# Mutations in a minibinder against a DUF448 domain-containing protein

The target was a DUF448 domain-containing protein.

Target sequence: MSLDFGGQPTGSPKWRLVHPLRQRTTMALLRCQVCTVQLKRSDGILFVETADDRDDYTGPVKTAQPPVCLEHARMAARRCPRLRAKGHVALLATRFPLYGVIGTPYQYTADGIQPLSSTDVPLPYSHPQIGWFLASQLVRELREYTVVNLDDLVPAA

Starting binder sequence: QKFKPKILEYKFSDKISVRVFKNNPKSNIWFGILRVKLDNDEGADVIINSDLIEGKSQEEVKKKAEKYYKFY

In silico complex, binder last:
Amino acid sequence: MSLDFGGQPTGSPKWRLVHPLRQRTTMALLRCQVCTVQLKRSDGILFVETADDRDDYTGPVKTAQPPVCLEHARMAARRCPRLRAKGHVALLATRFPLYGVIGTPYQYTADGIQPLSSTDVPLPYSHPQIGWFLASQLVRELREYTVVNLDDLVPAA
Amino acid sequence: QKFKPKILEYKFSDKISVRVFKNNPKSNIWFGILRVKLDNDEGADVIINSDLIEGKSQEEVKKKAEKYYKFY
Repeated sequence: MSLDFGGQPTGSPKWRLVHPLRQRTTMALLRCQVCTVQLKRSDGILFVETADDRDDYTGPVKTAQPPVCLEHARMAARRCPRLRAKGHVALLATRFPLYGVIGTPYQYTADGIQPLSSTDVPLPYSHPQIGWFLASQLVRELREYTVVNLDDLVPAA
Repeated sequence: QKFKPKILEYKFSDKISVRVFKNNPKSNIWFGILRVKLDNDEGADVIINSDLIEGKSQEEVKKKAEKYYKFY
């Protein structure tokens, strides 16, 4: 059986590995990936990406990196080895719908559930085979955002 | 040859459930798949299948699933 799911790649490499359960819950509930505080900024939800010279940030950004509060965004920019090495981009997003999942496709067999090769390309929720995935990561699409300087932001109330 | 197990569903809330089944009718091993309905403000709500849970009984799988459900 050939399984071609046709997903779209995410934009930036991940700068922090987040346990799958935490990744899913913080992405689903819009909580900080580091401290799990509920994000409540009136001006948007803050996402931090590894810098990528080929992205001019004029279109939608697909990300599996959960959001961060301002405190931990600043800490990550200063101290995360990957962000120090490659740079960061801070995106203050106002539209960020769920796009799809990264995970492991499966099928029922005579021997039970058989996981197939996982993929690091997200499968959009509209895909007819979405029900055959065990999701490890949720992906959001940042559709409206401002590239910001973290030093210019004011803490949420 | 395809095997299609009988699936039982236990709801924890209007958004979170576990589907419980055996992969082999004669096995003592039960499986659960956690299903989570997520709000998607700009589209239809989405349902993910996330955690594969294993247990020695329906009840053990349901109890393990409660540990995952509380994080949502």

All structures and outcomes described here came from computational prediction, and none was measured in an experiment.

1. The predicted affinity conferred by isoleucine in place of Leu52 trailed that of the starting design, which remained the baseline. On the binder's fourth strand, leucine had rested against target Leu134, and isoleucine kept that contact while reaching target Tyr106. Elsewhere, binder Ile7 met target Trp132, and binder Glu42 stopped packing against target Arg95. These changes did not clearly explain the decline.

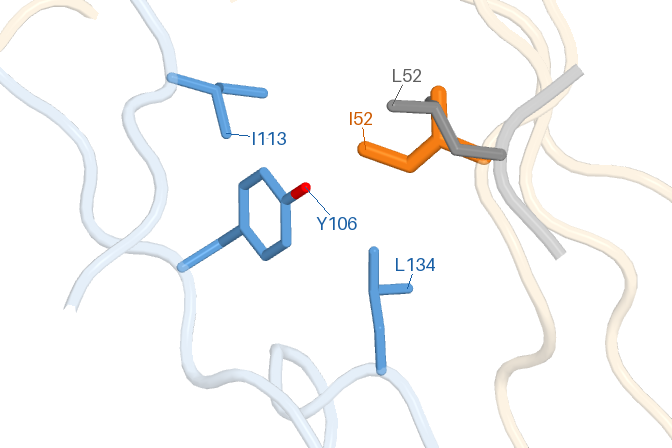
Isoleucine (orange) in place of binder Leu52 (gray), with target Tyr106, Ile113 and Leu134 in blue. Throughout, dashed lines are the polar contacts of just the one model drawn; the text goes by what most predictions agree on, which may be fewer bonds.

2. When threonine was put in place of Asn23, predicted affinity rose. Asparagine in this binder loop had simply lain against target Gly112, whereas threonine also formed a hydrogen bond to its backbone. Binder Ile7 gained contact with target Tyr108, and binder Leu52 with target Ile113. A short hydroxyl-bearing side chain probably suited the close approach to the target's loop. This variant became the baseline.

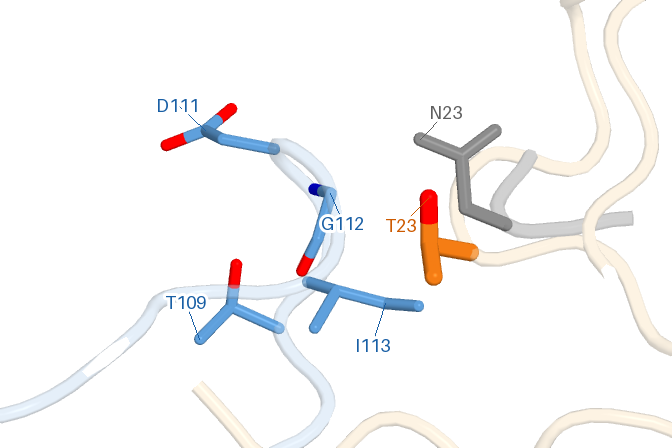
Threonine in place of binder Asn23, with target Thr109, Asp111, Gly112 and Ile113.

3. With tyrosine in place of Phe3, binding was expected to stay about level with the baseline. Phenylalanine, in the binder's N-terminal loop, had touched target Thr109, and tyrosine reached target Tyr108 as well. The wider contact brought no evident benefit, and the baseline was unchanged.

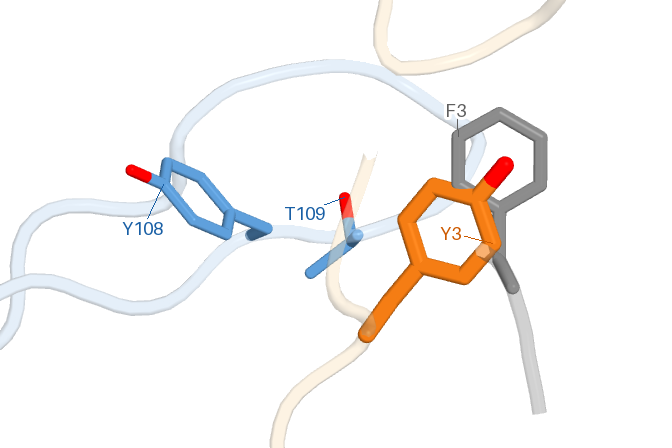
Tyrosine in place of binder Phe3, with the old binder overlaid on the new pose beside target Tyr108 and Thr109.

4. The modelled effect of isoleucine in place of Glu42 was a weaker interaction. From a binder loop, glutamate had formed salt bridges with target Arg95 and Arg143 and leaned on target Pro97. Isoleucine retained only the proline contact. Either the lost charge or a branched hydrocarbon beside the arginines could have been responsible, and this variant alone could not distinguish them. It was set aside.

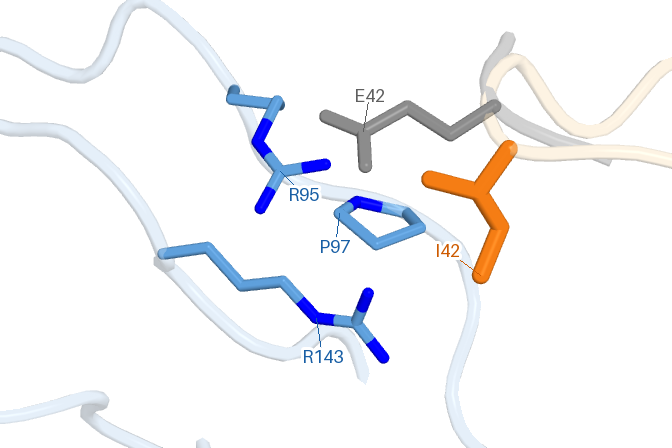
Isoleucine in place of binder Glu42, with target Arg95, Pro97 and Arg143.

5. Serine in place of Leu38, together with glutamine in place of Tyr72, was predicted to leave the binder far less able to bind. Leu38, on the third strand, had fitted against target Ala28 and Leu98, and the C-terminal Tyr72 against target Thr25. The variant could not be placed reliably on the target, so its contacts were unknown. Lost nonpolar packing was a plausible cause, but neither mutation could be singled out, and neither was kept.

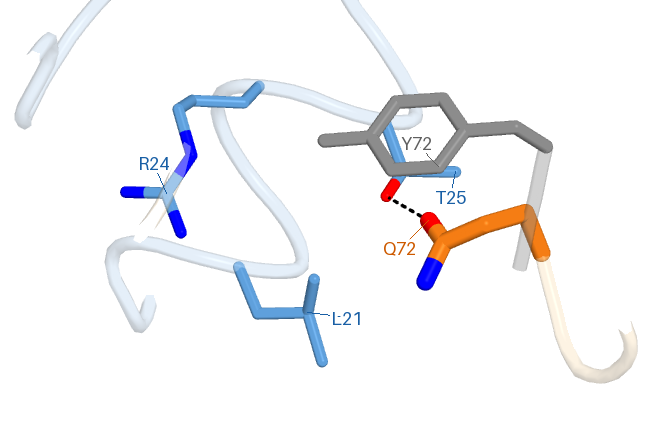
Glutamine in place of binder Tyr72, with target Leu21, Arg24 and Thr25.

6. The computed affinity conferred by tryptophan in place of Ile48 fell far short of the baseline. Isoleucine, on the fourth strand, had nestled among target Tyr125, Ala135 and Leu138. Tryptophan met target Arg24 and Leu138, and the binder shifted. Although new contacts formed with target Trp132 and Leu134, binder Phe21 left target Tyr108 and binder Thr23 lost its hold on target Gly112. The indole was probably too large for the site, and isoleucine was retained.

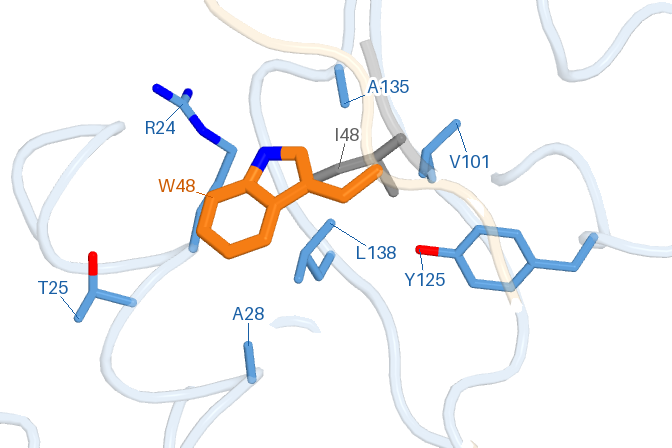
Tryptophan in place of binder Ile48, with target residues including Arg24, Tyr125, Ala135 and Leu138.

7. When valine was put in place of both Thr23 and Ile33, predicted affinity fell. Binder Val23 touched target Gly112 and Ile113 but, lacking threonine's hydroxyl, lost the hydrogen bond to the Gly112 backbone. On the third strand, the smaller Val33 kept target Leu134 but no longer reached target Tyr106. Either loss could have mattered, and the pair was dropped.

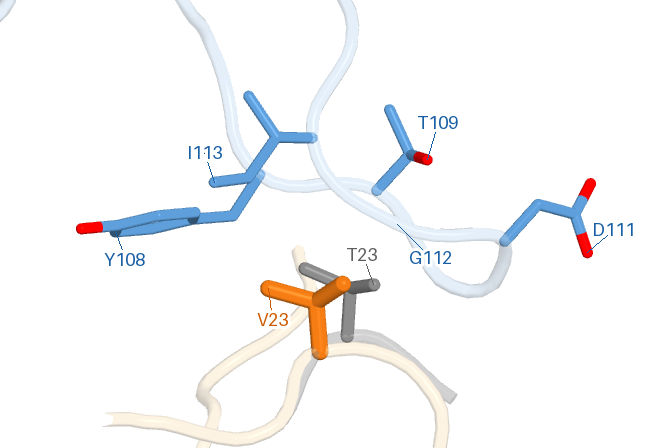
Valine in place of binder Thr23, with target Tyr108, Thr109, Asp111, Gly112 and Ile113.

8. With tyrosine in place of Phe3 and lysine in place of Tyr69, binding was expected to increase over the baseline. Binder position 3 gave up its contact with target Thr109, and position 69, in the binder's helix, had no consistent contact before or after. Binder Ile7 also parted from target Tyr108, and binder Ile48 from target Leu138, so the contacts did not explain the gain. Because Tyr3 alone had been neutral, Lys69 probably contributed, by itself or in combination. Both mutations entered the baseline.

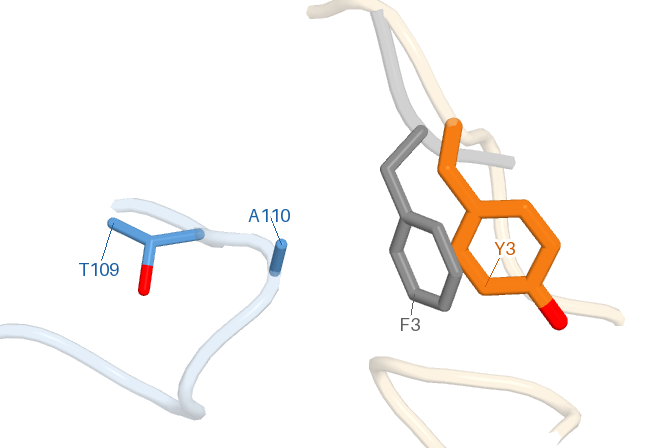
Tyrosine in place of binder Phe3, with target Thr109 and Ala110.

9. Aspartate in place of Leu38 greatly weakened the modelled interaction. Leucine had lain against target Leu98 and Leu138, while aspartate kept the former and made a salt bridge with target Arg140. Farther away, the hydrogen bond from binder Thr23 to target Gly112 disappeared, as did the contacts of binder Phe31 with Gly112 and binder Ile33 with target Tyr106. The salt bridge apparently could not repay the cost of placing a charge among hydrophobic side chains. Leucine stayed.

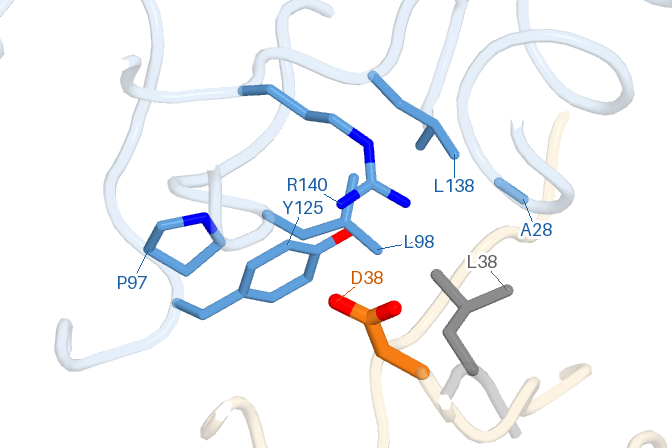
Aspartate in place of binder Leu38, with target residues including Ala28, Leu98, Leu138 and Arg140.

10. Leucine in place of Tyr72 was predicted to leave the binder less able to bind. Leucine preserved the contact with Thr25 on the target's helix and extended to target Leu29, while binder Asn49 and Leu52 picked up target Leu134. The added contacts did not account for the decline, though tyrosine's ring or hydroxyl may have better suited this partly polar surface. The mutation was not kept.

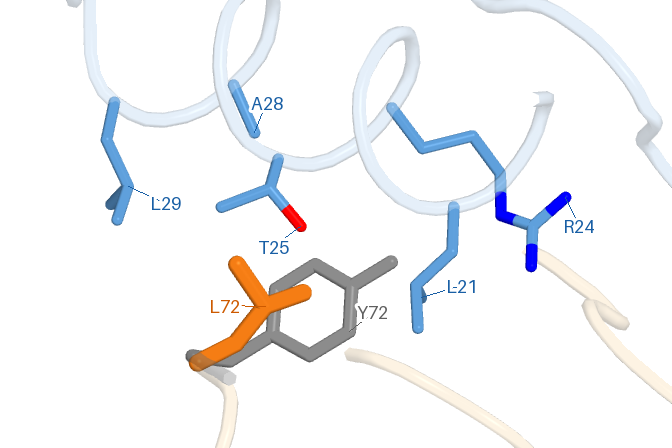
Leucine in place of binder Tyr72, with target Leu21, Arg24, Thr25, Ala28 and Leu29.

11. The predicted affinity conferred by threonine in place of Phe31 roughly equalled that of the baseline. The third-strand phenylalanine had covered target Gly112 and Ile113, whereas threonine found no lasting partner, and binder Thr23 also let go of Gly112. New interactions may have compensated: binder Ile33 met target Ile113, binder Leu52 met target Leu134, and binder Asn49 hydrogen-bonded to target Tyr106. The baseline kept phenylalanine.

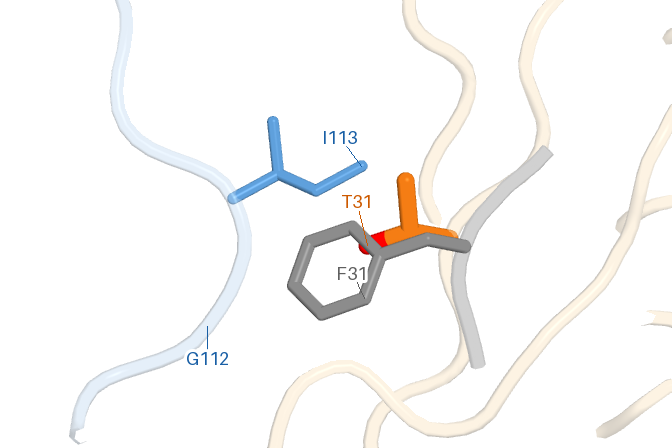
Threonine in place of binder Phe31, with target Gly112 and Ile113.

12. When methionine was put in place of Glu42 and isoleucine in place of Tyr72, computed affinity fell sharply. Methionine lay along target Arg95 and Pro97 without glutamate's salt bridges, and isoleucine touched target Leu29 instead of Thr25. Binder Ser50 also lost target Arg24, and binder Tyr68 lost target Leu21, suggesting a looser fit along the target's helix. The loss could not be apportioned between the mutations, and both were discarded.

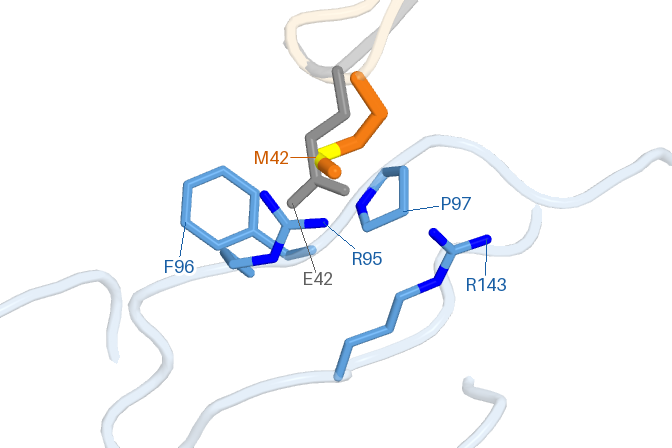
Methionine in place of binder Glu42, with target Arg95, Phe96, Pro97 and Arg143.

13. With alanine in place of Glu42, binding was expected to remain about level. Alanine gave up the salt bridges to target Arg95 and Arg143 and the contact with target Pro97, while binder Tyr3 and Thr23 gained interactions with target Ala110. The salt bridges therefore appeared dispensable, and the earlier decline with isoleucine more likely reflected its bulk or branching than the missing charge alone. Glutamate remained in the baseline.

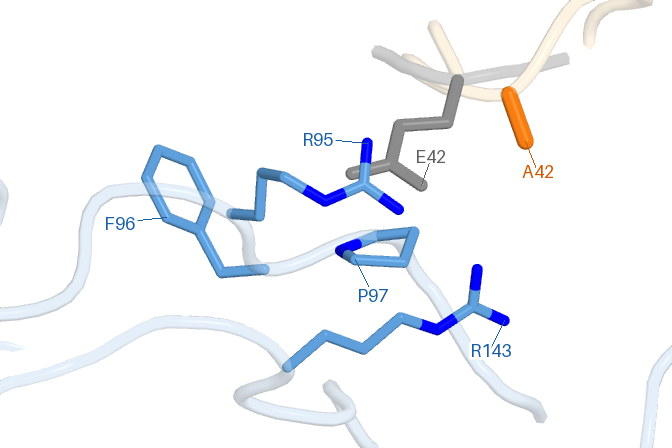
Alanine in place of binder Glu42, with target Arg95, Phe96, Pro97 and Arg143.

14. Glutamate in place of Asp51 left the predicted strength of the interaction essentially alone. Both acids reached from the fourth strand to form a salt bridge with target Arg24, whose flexible side chain presumably accommodated either length. Additions elsewhere, including a salt bridge between binder Asp41 and target Arg41, brought no clear advantage. The mutation was not carried forward.

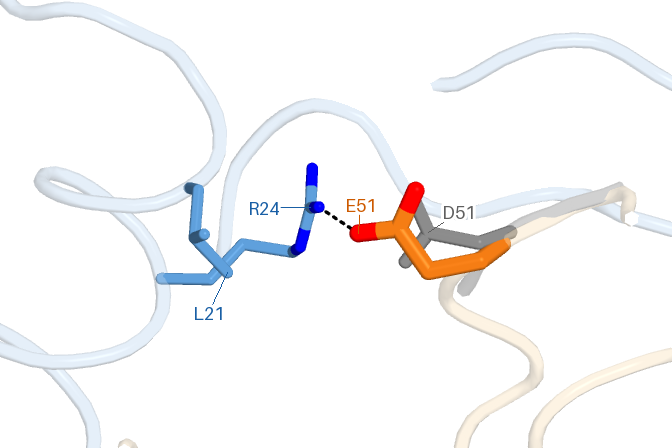
Glutamate in place of binder Asp51, with target Leu21 and Arg24.

15. Tyrosine in place of Phe21 was predicted to leave the binder about as able to bind as before. On the second strand, either ring sat against target Tyr108 and Ile113, and in the variant binder Ile7 and Ile33 joined the same patch. The shared aromatic ring seemed to supply the packing, with little effect from the hydroxyl. The baseline did not change.

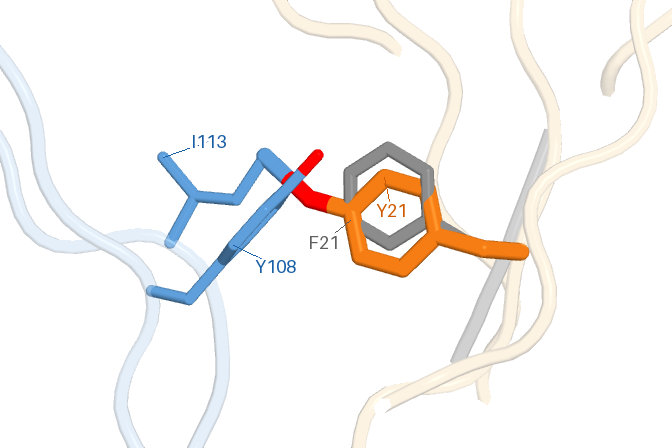
Tyrosine in place of binder Phe21, with target Tyr108 and Ile113.

16. The modelled affinity conferred by isoleucine in place of Val46 and tryptophan in place of Tyr68 was below that of the baseline. On the fourth strand, isoleucine kept valine's contact with target Tyr125 and added target Leu98. In the binder's helix, tryptophan met target Leu21 as tyrosine had. Binder Asn49 gained a hydrogen bond to target Tyr106, and binder Phe31 lost target Gly112. Either larger side chain might have disturbed the fit, but the contacts showed no clear cause. Neither was adopted.

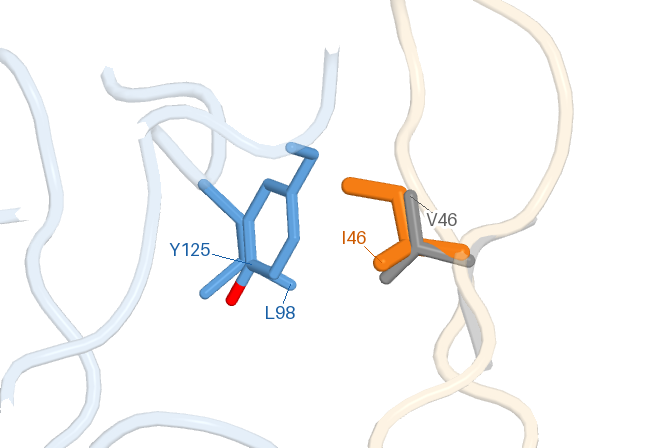
Isoleucine in place of binder Val46, with target Leu98 and Tyr125.

17. When aspartate was put in place of Asn40, predicted affinity rose. Asparagine in this binder loop had hydrogen-bonded to the backbone of target Leu98, and with aspartate the bond ran directly between the two backbones. Binder Leu38 gained contact with target Ala28, and binder Asp41 formed a salt bridge with target Arg140. The loop may have settled more favorably, with its added negative charge suiting an arginine-rich part of the target. This variant became the baseline.

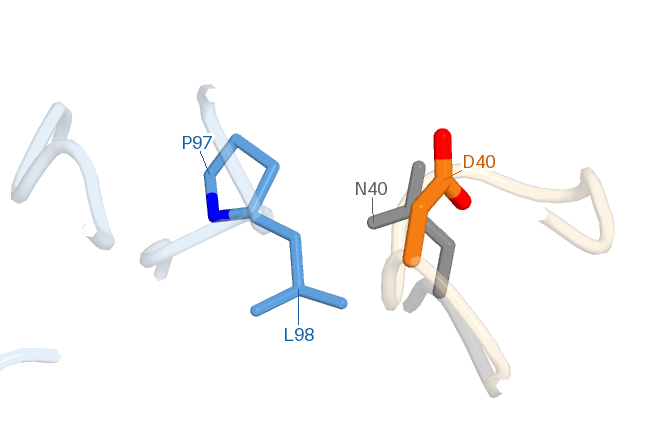
Aspartate in place of binder Asn40, with target Pro97 and Leu98.

The best design overall carried tyrosine in place of Phe3, threonine in place of Asn23, aspartate in place of Asn40 and lysine in place of Tyr69. It was predicted to bind far better than the starting design, and its interface was modelled with confidence.

Final binder sequence: QKYKPKILEYKFSDKISVRVFKTNPKSNIWFGILRVKLDDDEGADVIINSDLIEGKSQEEVKKKAEKYKKFY

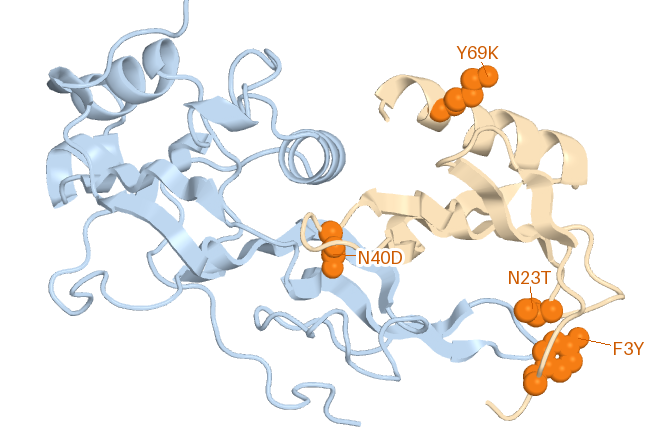
The whole final complex, with the target in pale blue, the binder in pale orange and the side chains that differ from the start as orange spheres.

Taken together, the predictions favored medium-sized aliphatic side chains at the center of the interface: binder Leu38 against target Ala28, Leu98 and Leu138, and binder Ile48 against target Tyr125, Ala135 and Leu138. Beside them, binder Asn49, which was never varied, paired its backbone with that of target Ala135. Aromatic residues flanked this center. Phenylalanine or tyrosine served at binder position 21 against target Tyr108 and Ile113, while binder Tyr68, Phe71 and Tyr72 lined the target's helix at Leu21 and Thr25.

In the binder's loops, the predictions favored short polar residues engaging the target's backbone: Thr23, which in the final model hydrogen-bonded to target Thr109, Ala110 and Gly112, and Asp40 beside target Leu98. Either acid served at binder position 51 opposite target Arg24. The binder's Tyr3 and Lys69 were favored as a pair without steady contacts of their own, and Phe31 and Glu42 tolerated threonine and alanine, respectively.

The predictions weighed most heavily against an acid at binder position 38 and a very large ring at position 48, and against the pairs Ser38 with Gln72 and Met42 with Ile72. They also disfavored isoleucine at 42 or 52, leucine at 72, valine at both 23 and 33, and joint enlargement of 46 and 68, even where such mutations added contacts.